# Mutating a minibinder against a DUF4440 domain-containing protein

The target was a bacterial DUF4440 domain-containing protein: MKNRFIKFTAGIFIMSLLLSYTVNAQKNDREMILSQIETLFDGMRAGDSSAVSKVFSSDATMQSISKDREGNTRISQGSLSGFKNAVATPRNDILDERVGKIQINIDDNLATAWVPYSFYVGDNFSHCGVNSFQFAKTSEGWMAISIVDTRRRTECIEEL

The starting design was a 64-residue minibinder: SDYQKVFRELRQKIKNLDVSNSQAKADLAAESVYLPPEGDLSEDQLAETIDITREAIDYMKKNQ

In silico complex, binder last:
């Protein structure tokens, strides 16, 4: 019966290695997505449009959700090229997106990131809301394929 | 198209808008961050974006 004990312990050891591998792979993916988000906002602060290209796929979509003066929902269309141009525009005050607690969900090669934020130009508050990212895992790594944000001047999720 | 020409002029106007108030500067920067080139938008998207951009410019001028 000693051979059954050895085979049983070997099976437990192999399953423990597989579980450890999958846990480390998911932790690595989450860290890569967080790093992409940090690269984007550091790039905005630095006026570095190449950081935008590192984070967003070339066909990424960008939209903003706000309220008009009557309180009705307004959806504004952006573009990746327009955003790169804005980031690269020389200015005296930095574009400073400060972020709160990030929530990430991952399913295979899809991820979502829920990113509370406050946007400052230098030290002047502009607006706050949430950045809702969708990421895809490509041969080049995790790339943002869409971003939708909300924009408001009050009732920020976190003091940032 | 006529919408493309109008939007191109508005995009240039908001880029060149000179405001002295610190809050208005922050608002101007926020409005310009996602302004696409006119070639990236459909005619329907251009019409709506033109209206939004005019309202933003008017607001900033009023609150300067």
């Amino acid at each position: 019966m000693k051979n059954r004990f050895i085979k049983f312990t070997a099976g437990i050891f192999i399953m423990s290695l597989l579980l450890s591998y999958t846990v480390n792979a998911q932790k690595n993916d989450r860290e890569m997505i967080l790093s992409q988000i940090e690269t984007l906002f550091d790039g905005m602060r630095a006026g570095d449009s190449s950081a935008v290209s590192k984070v967003f796929s070339s066909d990424a979509t960008m939209q903003s959700i706000s309220k008009d003066r009557e309180g009705n929902t307004r959806i504004s269309q952006g573009s990746l090229s327009g955003f790169k141009n804005a980031v690269a525009t020389p200015r005296n005050d930095i574009l400073d997106e400060r972020v709160g607690k990030i929530q990430i969900n991952i399913d295979d090669n899809l991820a979502t990131a829920w990113v509370p934020y406050s946007f400052y130009v230098g030290d002047n508050f502009s607006h706050c809301g949430v950045n809702s990212f969708q990421f895809a895992k490509t041969s080049e790594g995790w790339m943002a394929i869409s971003i939708v944000d909300t924009r408001r001047r009050t009732e920020c999720i976190e003091e940032l | 198209s006529d919408y493309q020409k109008v939007f191109r002029e508005l995009r240039q106007k908001i880029k060149n808008l000179d405001v002295s108030n610190s809050q208005a500067k922050a608002d101007l920067a926020a409005e310009s961050v996602y302004l696409p080139p006119e070639g990236d938008l459909s005619e329907d998207q251009l019409a709506e974006t033109i209206d939004i951009t005019r309202e933003a410019i008017d607001y900033m001028k009023k609150n300067q």

All structures and binding effects here were predicted by computation, and none was measured.

## A30L and Y59E

This mutant changed A30 in binder helix 2 and Y59 in helix 3, whose contacts were unknown because the starting design had no reliable pose. The substitutions were predicted to reduce affinity. The mutant could not be placed either, leaving the loss unexplained, and the start remained the working design.

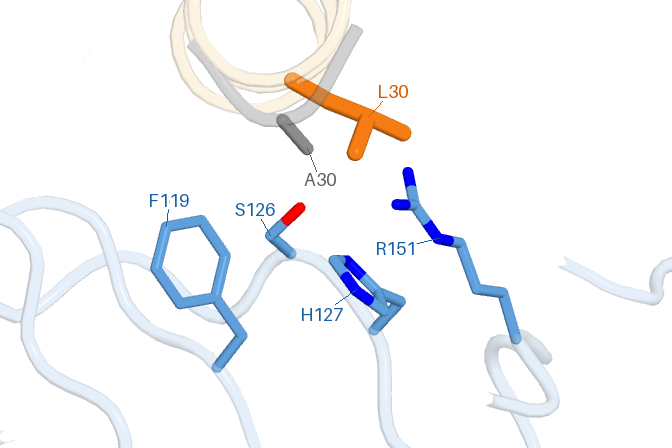
A30L near target F119, S126 and R151, with the old side chain gray, the new one orange and target residues blue. Only one of the repeated predictions is pictured each time, with dashes for its possible hydrogen bonds; the text goes by what most predictions agree on, which may be fewer bonds.

## E48S and T49N

These helix 3 neighbours likewise had no assignable contacts. The variant was predicted to be better able to bind and became the working design. A defined pose emerged: S48 hydrogen-bonded to the backbone of target I75, while N49 bonded to that of target Q77 and lay against S76. Short polar side chains probably suited this strand's available backbone groups, though neither mutation was tried alone.

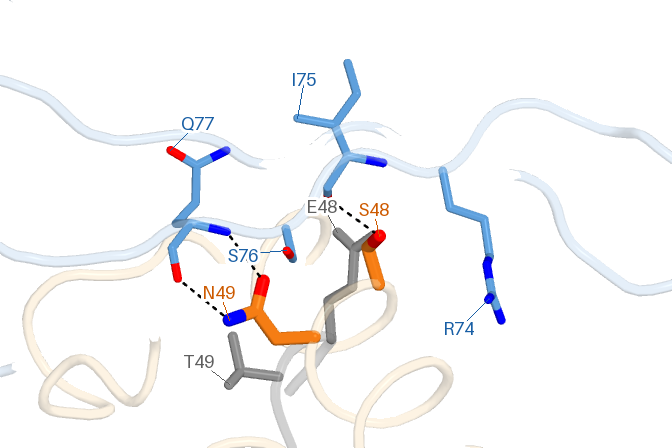
E48S and T49N beside target R74, I75, S76 and Q77.

## S22V and D51W

S22 in helix 2 grazed target N124, and D51 in helix 3 grazed target R74. With both mutations applied, modelled binding was reduced, and they were dropped. The pose became uncertain, perhaps because hydrophobic groups suited these polar margins poorly.

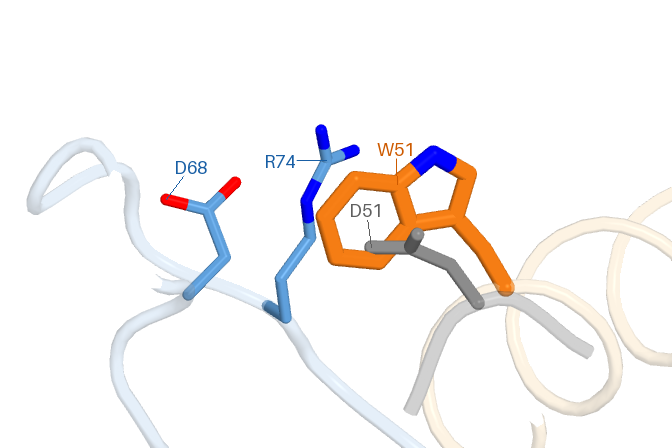
D51W with target D68 and R74.

## A29R

A29 in helix 2 rested against target V121. The prediction was that A29R weakened binding, so alanine stayed. No dependable pose remained; a long, charged side chain was probably a poor partner for valine.

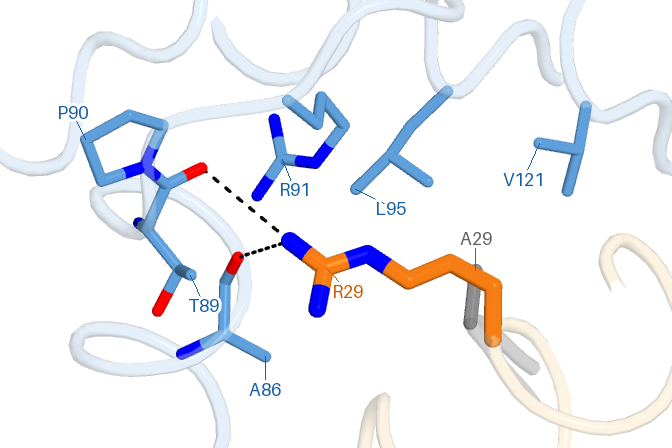
A29R near target R91, L95 and V121.

## V33W and S48M

V33, in the binder loop after helix 2, touched target F83, and S48 bonded to the backbone of target I75. Given these mutations, computed binding dropped, and neither was kept.

W33 reached target M44, F83, A86, L95 and F119 and formed a backbone hydrogen bond with F83. However, M48 traded its hydrogen bond for contact with target R74, and binder A29 left target V121. These losses may have outweighed the added hydrophobic contact.

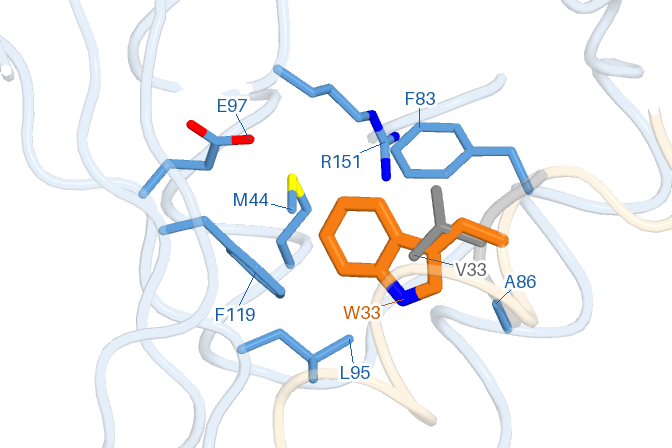
V33W among target M44, F83, A86, L95 and F119.

## Q23L and Y34F

Q23 in helix 2 hydrogen-bonded to the backbone of target F125, and loop residue Y34 leaned on target R151. Introducing the pair sharply lowered predicted affinity, and it was discarded. The binder could no longer be placed reliably. Both mutations removed polar groups, and leucine's inability to make the glutamine's bond was one plausible cause.

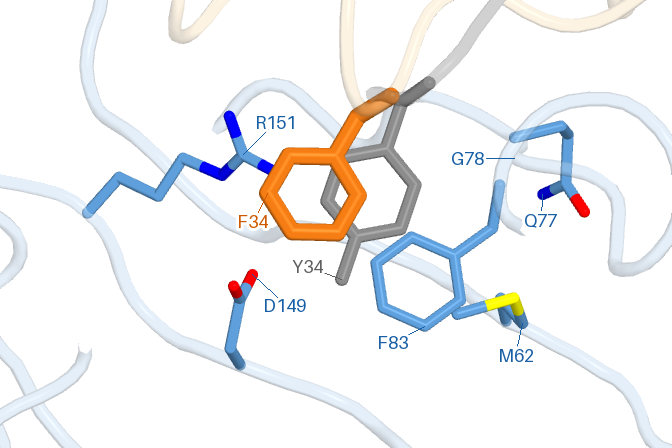
Y34F near target M62, F83 and R151.

## A29I and Y34D

Binder A29 contacted target V121, and binder Y34 contacted target R151. The substitutions enhanced predicted affinity and entered the working design.

I29 still met V121, while D34 formed a salt bridge with R151, touched target G78 and made a backbone hydrogen bond with target S79. Binder V33 exchanged its packing against target F83 for a backbone bond. The new charge pair probably helped, although isoleucine may also have contributed.

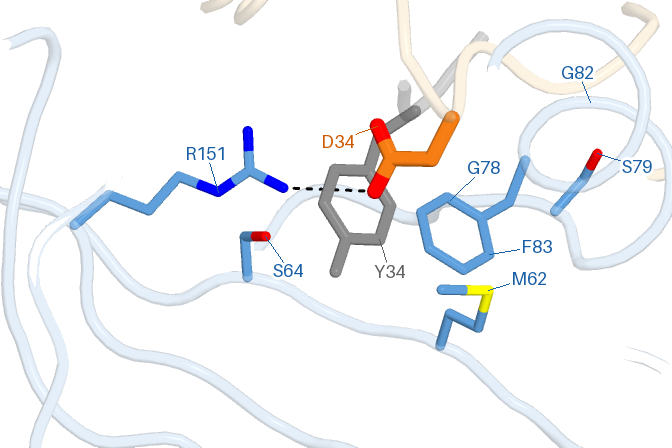
Y34D with target G78, S79 and R151.

## Q45H

Q45 in helix 3 lay against target Q77. The variant was predicted to be far less able to bind and was set aside. H45 touched the same residue, so the contacts did not explain the loss.

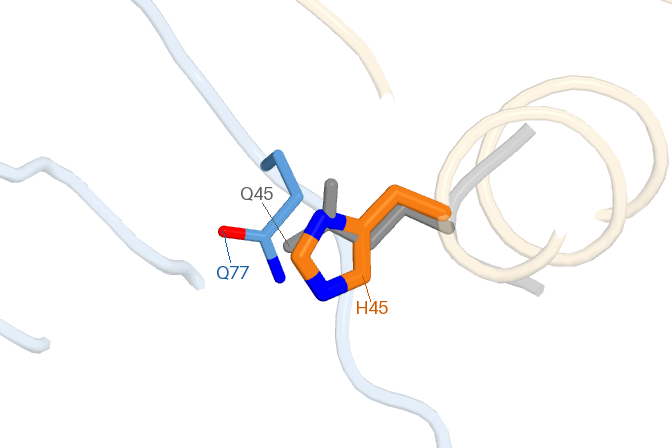
Q45H beside target Q77.

## Q23E and P36N

Binder Q23 bonded to the backbone of target F125, and loop residue P36 lay across target Q77 and G78. With both mutations applied, expected binding was greatly reduced, and neither was retained. No trustworthy pose was found. Glutamate lacks glutamine's hydrogen-bond donor and asparagine lacks proline's rigidity, so either could have been responsible.

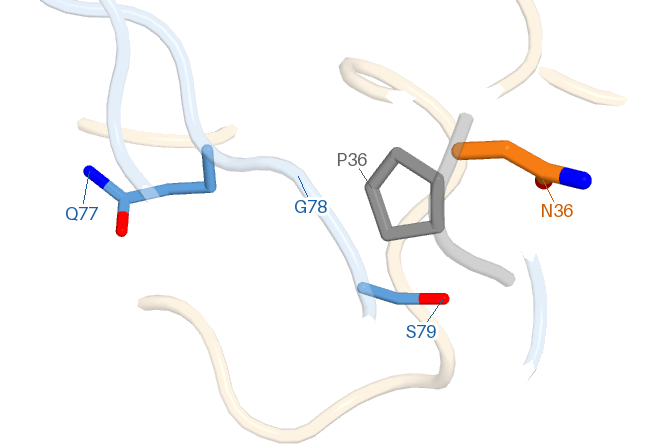
P36N, laid onto the earlier design's pose, with target Q77, G78 and S79.

## A56L

A56 in helix 3 had no lasting contact with the target. The prediction was that A56L strengthened binding, and it joined the working design.

L56 made no steady contact either, but binder D27 gained a salt bridge with target R153, and binder E31 gained a salt bridge and a backbone hydrogen bond with target R151. Binder V33 lost its bond to target F83 and its contact with A86, and binder Y59 left R153. Leucine may have acted indirectly, adjusting how the binder's helices sat together.

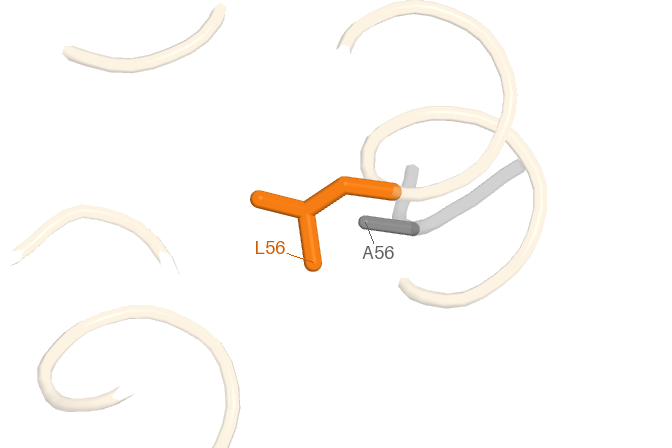
A56L, with no target residue close enough to be drawn.

## D34Y and Y59R

Binder D34 paired with target R151 and contacted M62, G78 and S79, while binder Y59 only brushed target R153. Given these mutations, modelled binding fell steeply, and they were rejected.

Y34 touched target M62, F83 and R151 without the salt bridge or the S79 bond, and R59 put positive charge near R153. Hydrogen bonds appeared at binder A30 and Q45, but A26, D27 and E31 lost contacts. Both mutations probably worsened the charge match with the target's arginines.

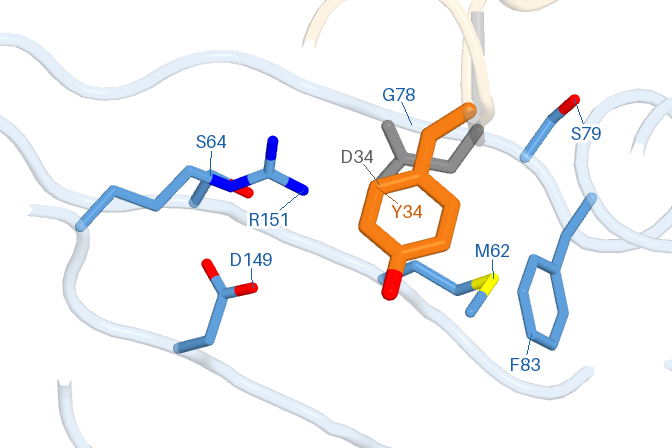
D34Y near target M62, F83 and R151.

## D27Q

D27 in helix 2 hydrogen-bonded to target S126 and formed a salt bridge with R153. Introducing D27Q kept predicted affinity about level, and the working design retained aspartate. Q27 lay against R153 and hydrogen-bonded to it, while binder V33 lost contact with target F119. The neutral interaction apparently made up for what was lost.

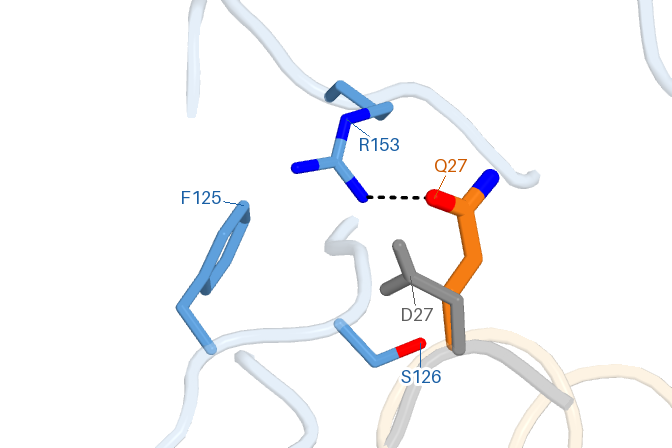
D27Q with target F125, S126 and R153.

## A30E

A30 in helix 2 sat against target F119. The substitution greatly reduced predicted affinity and was not kept. The pose became unreliable, suggesting that a larger, charged group did not fit against the aromatic ring, despite the arginines nearby.

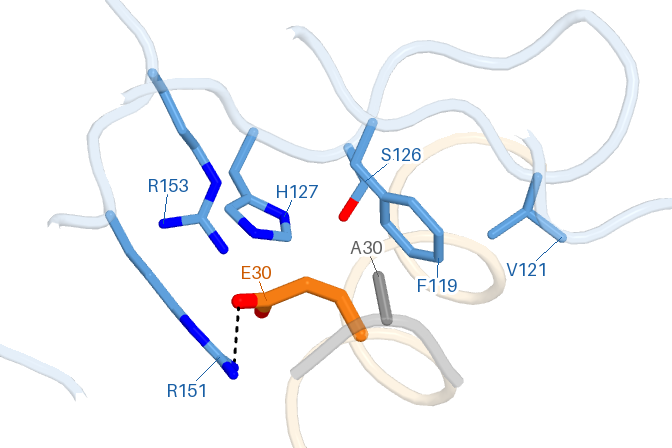
A30E near target F119, R151 and R153.

## L35T and L41N

In the binder loop, L35 skimmed target S79 and G82, and L41 rested on target Q77. The variant was predicted to be much less able to bind, so both leucines stayed. It had no well-defined pose. The leucines may have supported the loop's shape, but their roles were not separated.

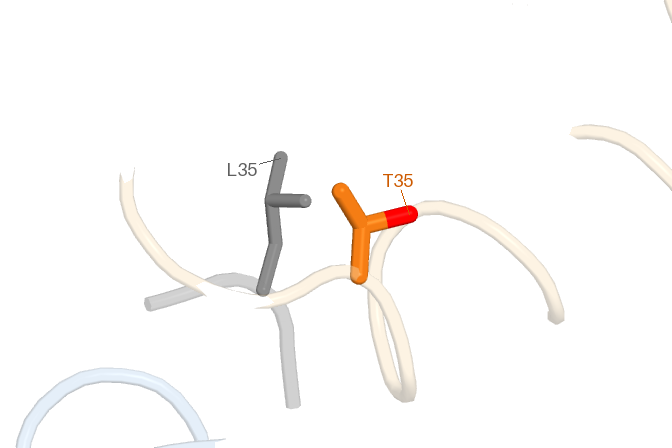
L35T, with no target residue near enough to be shown.

## Q23M and P37N

Binder Q23 bonded to the backbone of target F125, and loop residue P37 lightly touched target S79 and S81. With both mutations applied, computed binding was much reduced, and they were dropped.

N37 gained hydrogen bonds with S79 and S81, but M23 merely grazed target N124. Binder E31 lost its salt bridge to target R153, and binder P36 left S79. Losing the F125 bond, loosening the loop, or both may have outweighed the gains.

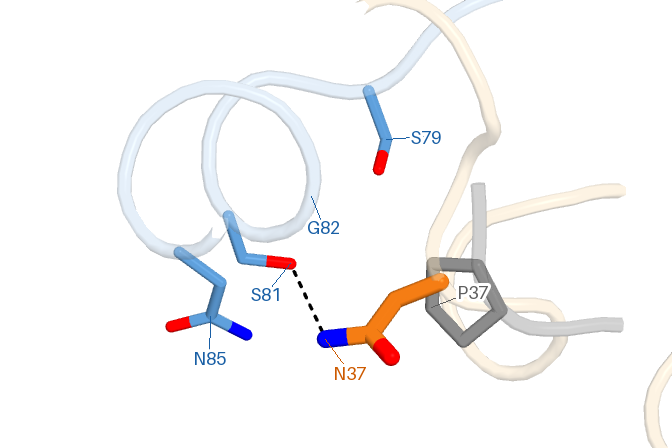
P37N beside target S79, S81, G82 and N85.

## P36L

Binder P36 lay along target Q77, G78 and S79. The prediction was that P36L weakened binding severely, so proline stayed. The mutant could not be positioned with confidence. The proline ring probably both fitted this stretch and stiffened the binder loop.

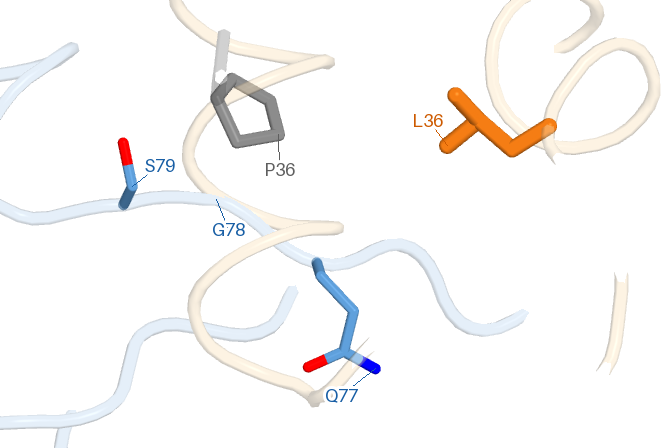
P36L, laid onto the earlier design's pose, with target Q77, G78 and S79.

## D34N

Binder D34 touched target M62 and G78, bonded to the S79 backbone and paired with R151. Given D34N, predicted binding dropped sharply, and the mutation was rejected.

N34 kept the G78 and S79 contacts and reached target F83, but lost the salt bridge. Binder E31 also lost its backbone bond to R151 and its bridge to target R153. Because asparagine is nearly the same size as aspartate, charge was the likely cause.

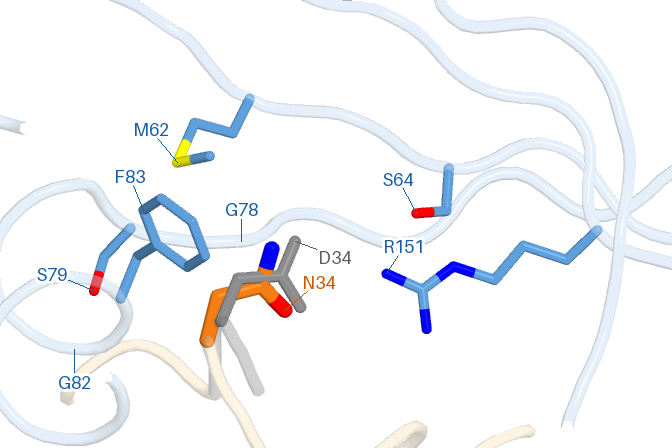
D34N with target M62, G78, S79, F83 and R151.

## The final design and what the target favored

The best design carried A29I, Y34D, E48S, T49N and A56L. It was predicted to bind far better than the start, with a confidently modelled interface.

Its sequence was: SDYQKVFRELRQKIKNLDVSNSQAKADLIAESVDLPPEGDLSEDQLASNIDITRELIDYMKKNQ

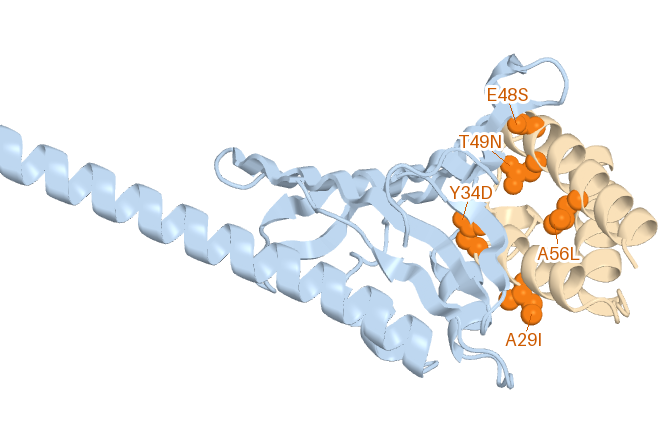
The final complex, with the target pale blue, the binder pale orange and side chains that differ from the start as orange spheres.

The predictions favored acidic binder residues facing target R151 and R153, most clearly D34, supported by E31 and D27, although glutamine served about as well at 27. Against target V121, F119 and F83, they favored small to medium hydrophobic side chains: binder I29, A30 and V33. Polar binder residues Q23, S48 and N49 supplied hydrogen bonds to the target backbone at F125, I75 and Q77. Binder P36, L41, Q45 and I52 lined the target stretch from R74 to S79, and binder E55 paired with R74. Leucine was preferred at 56 without steady target contact.

The predictions argued against charge at binder position 29 or 30 (as A29R and A30E), neutralizing D34, replacing P36 and placing histidine at 45. Replacing Q23 or the loop leucines, enlarging V33 and adding positive charge near target R153 also looked unfavorable, though that evidence came only from double mutants.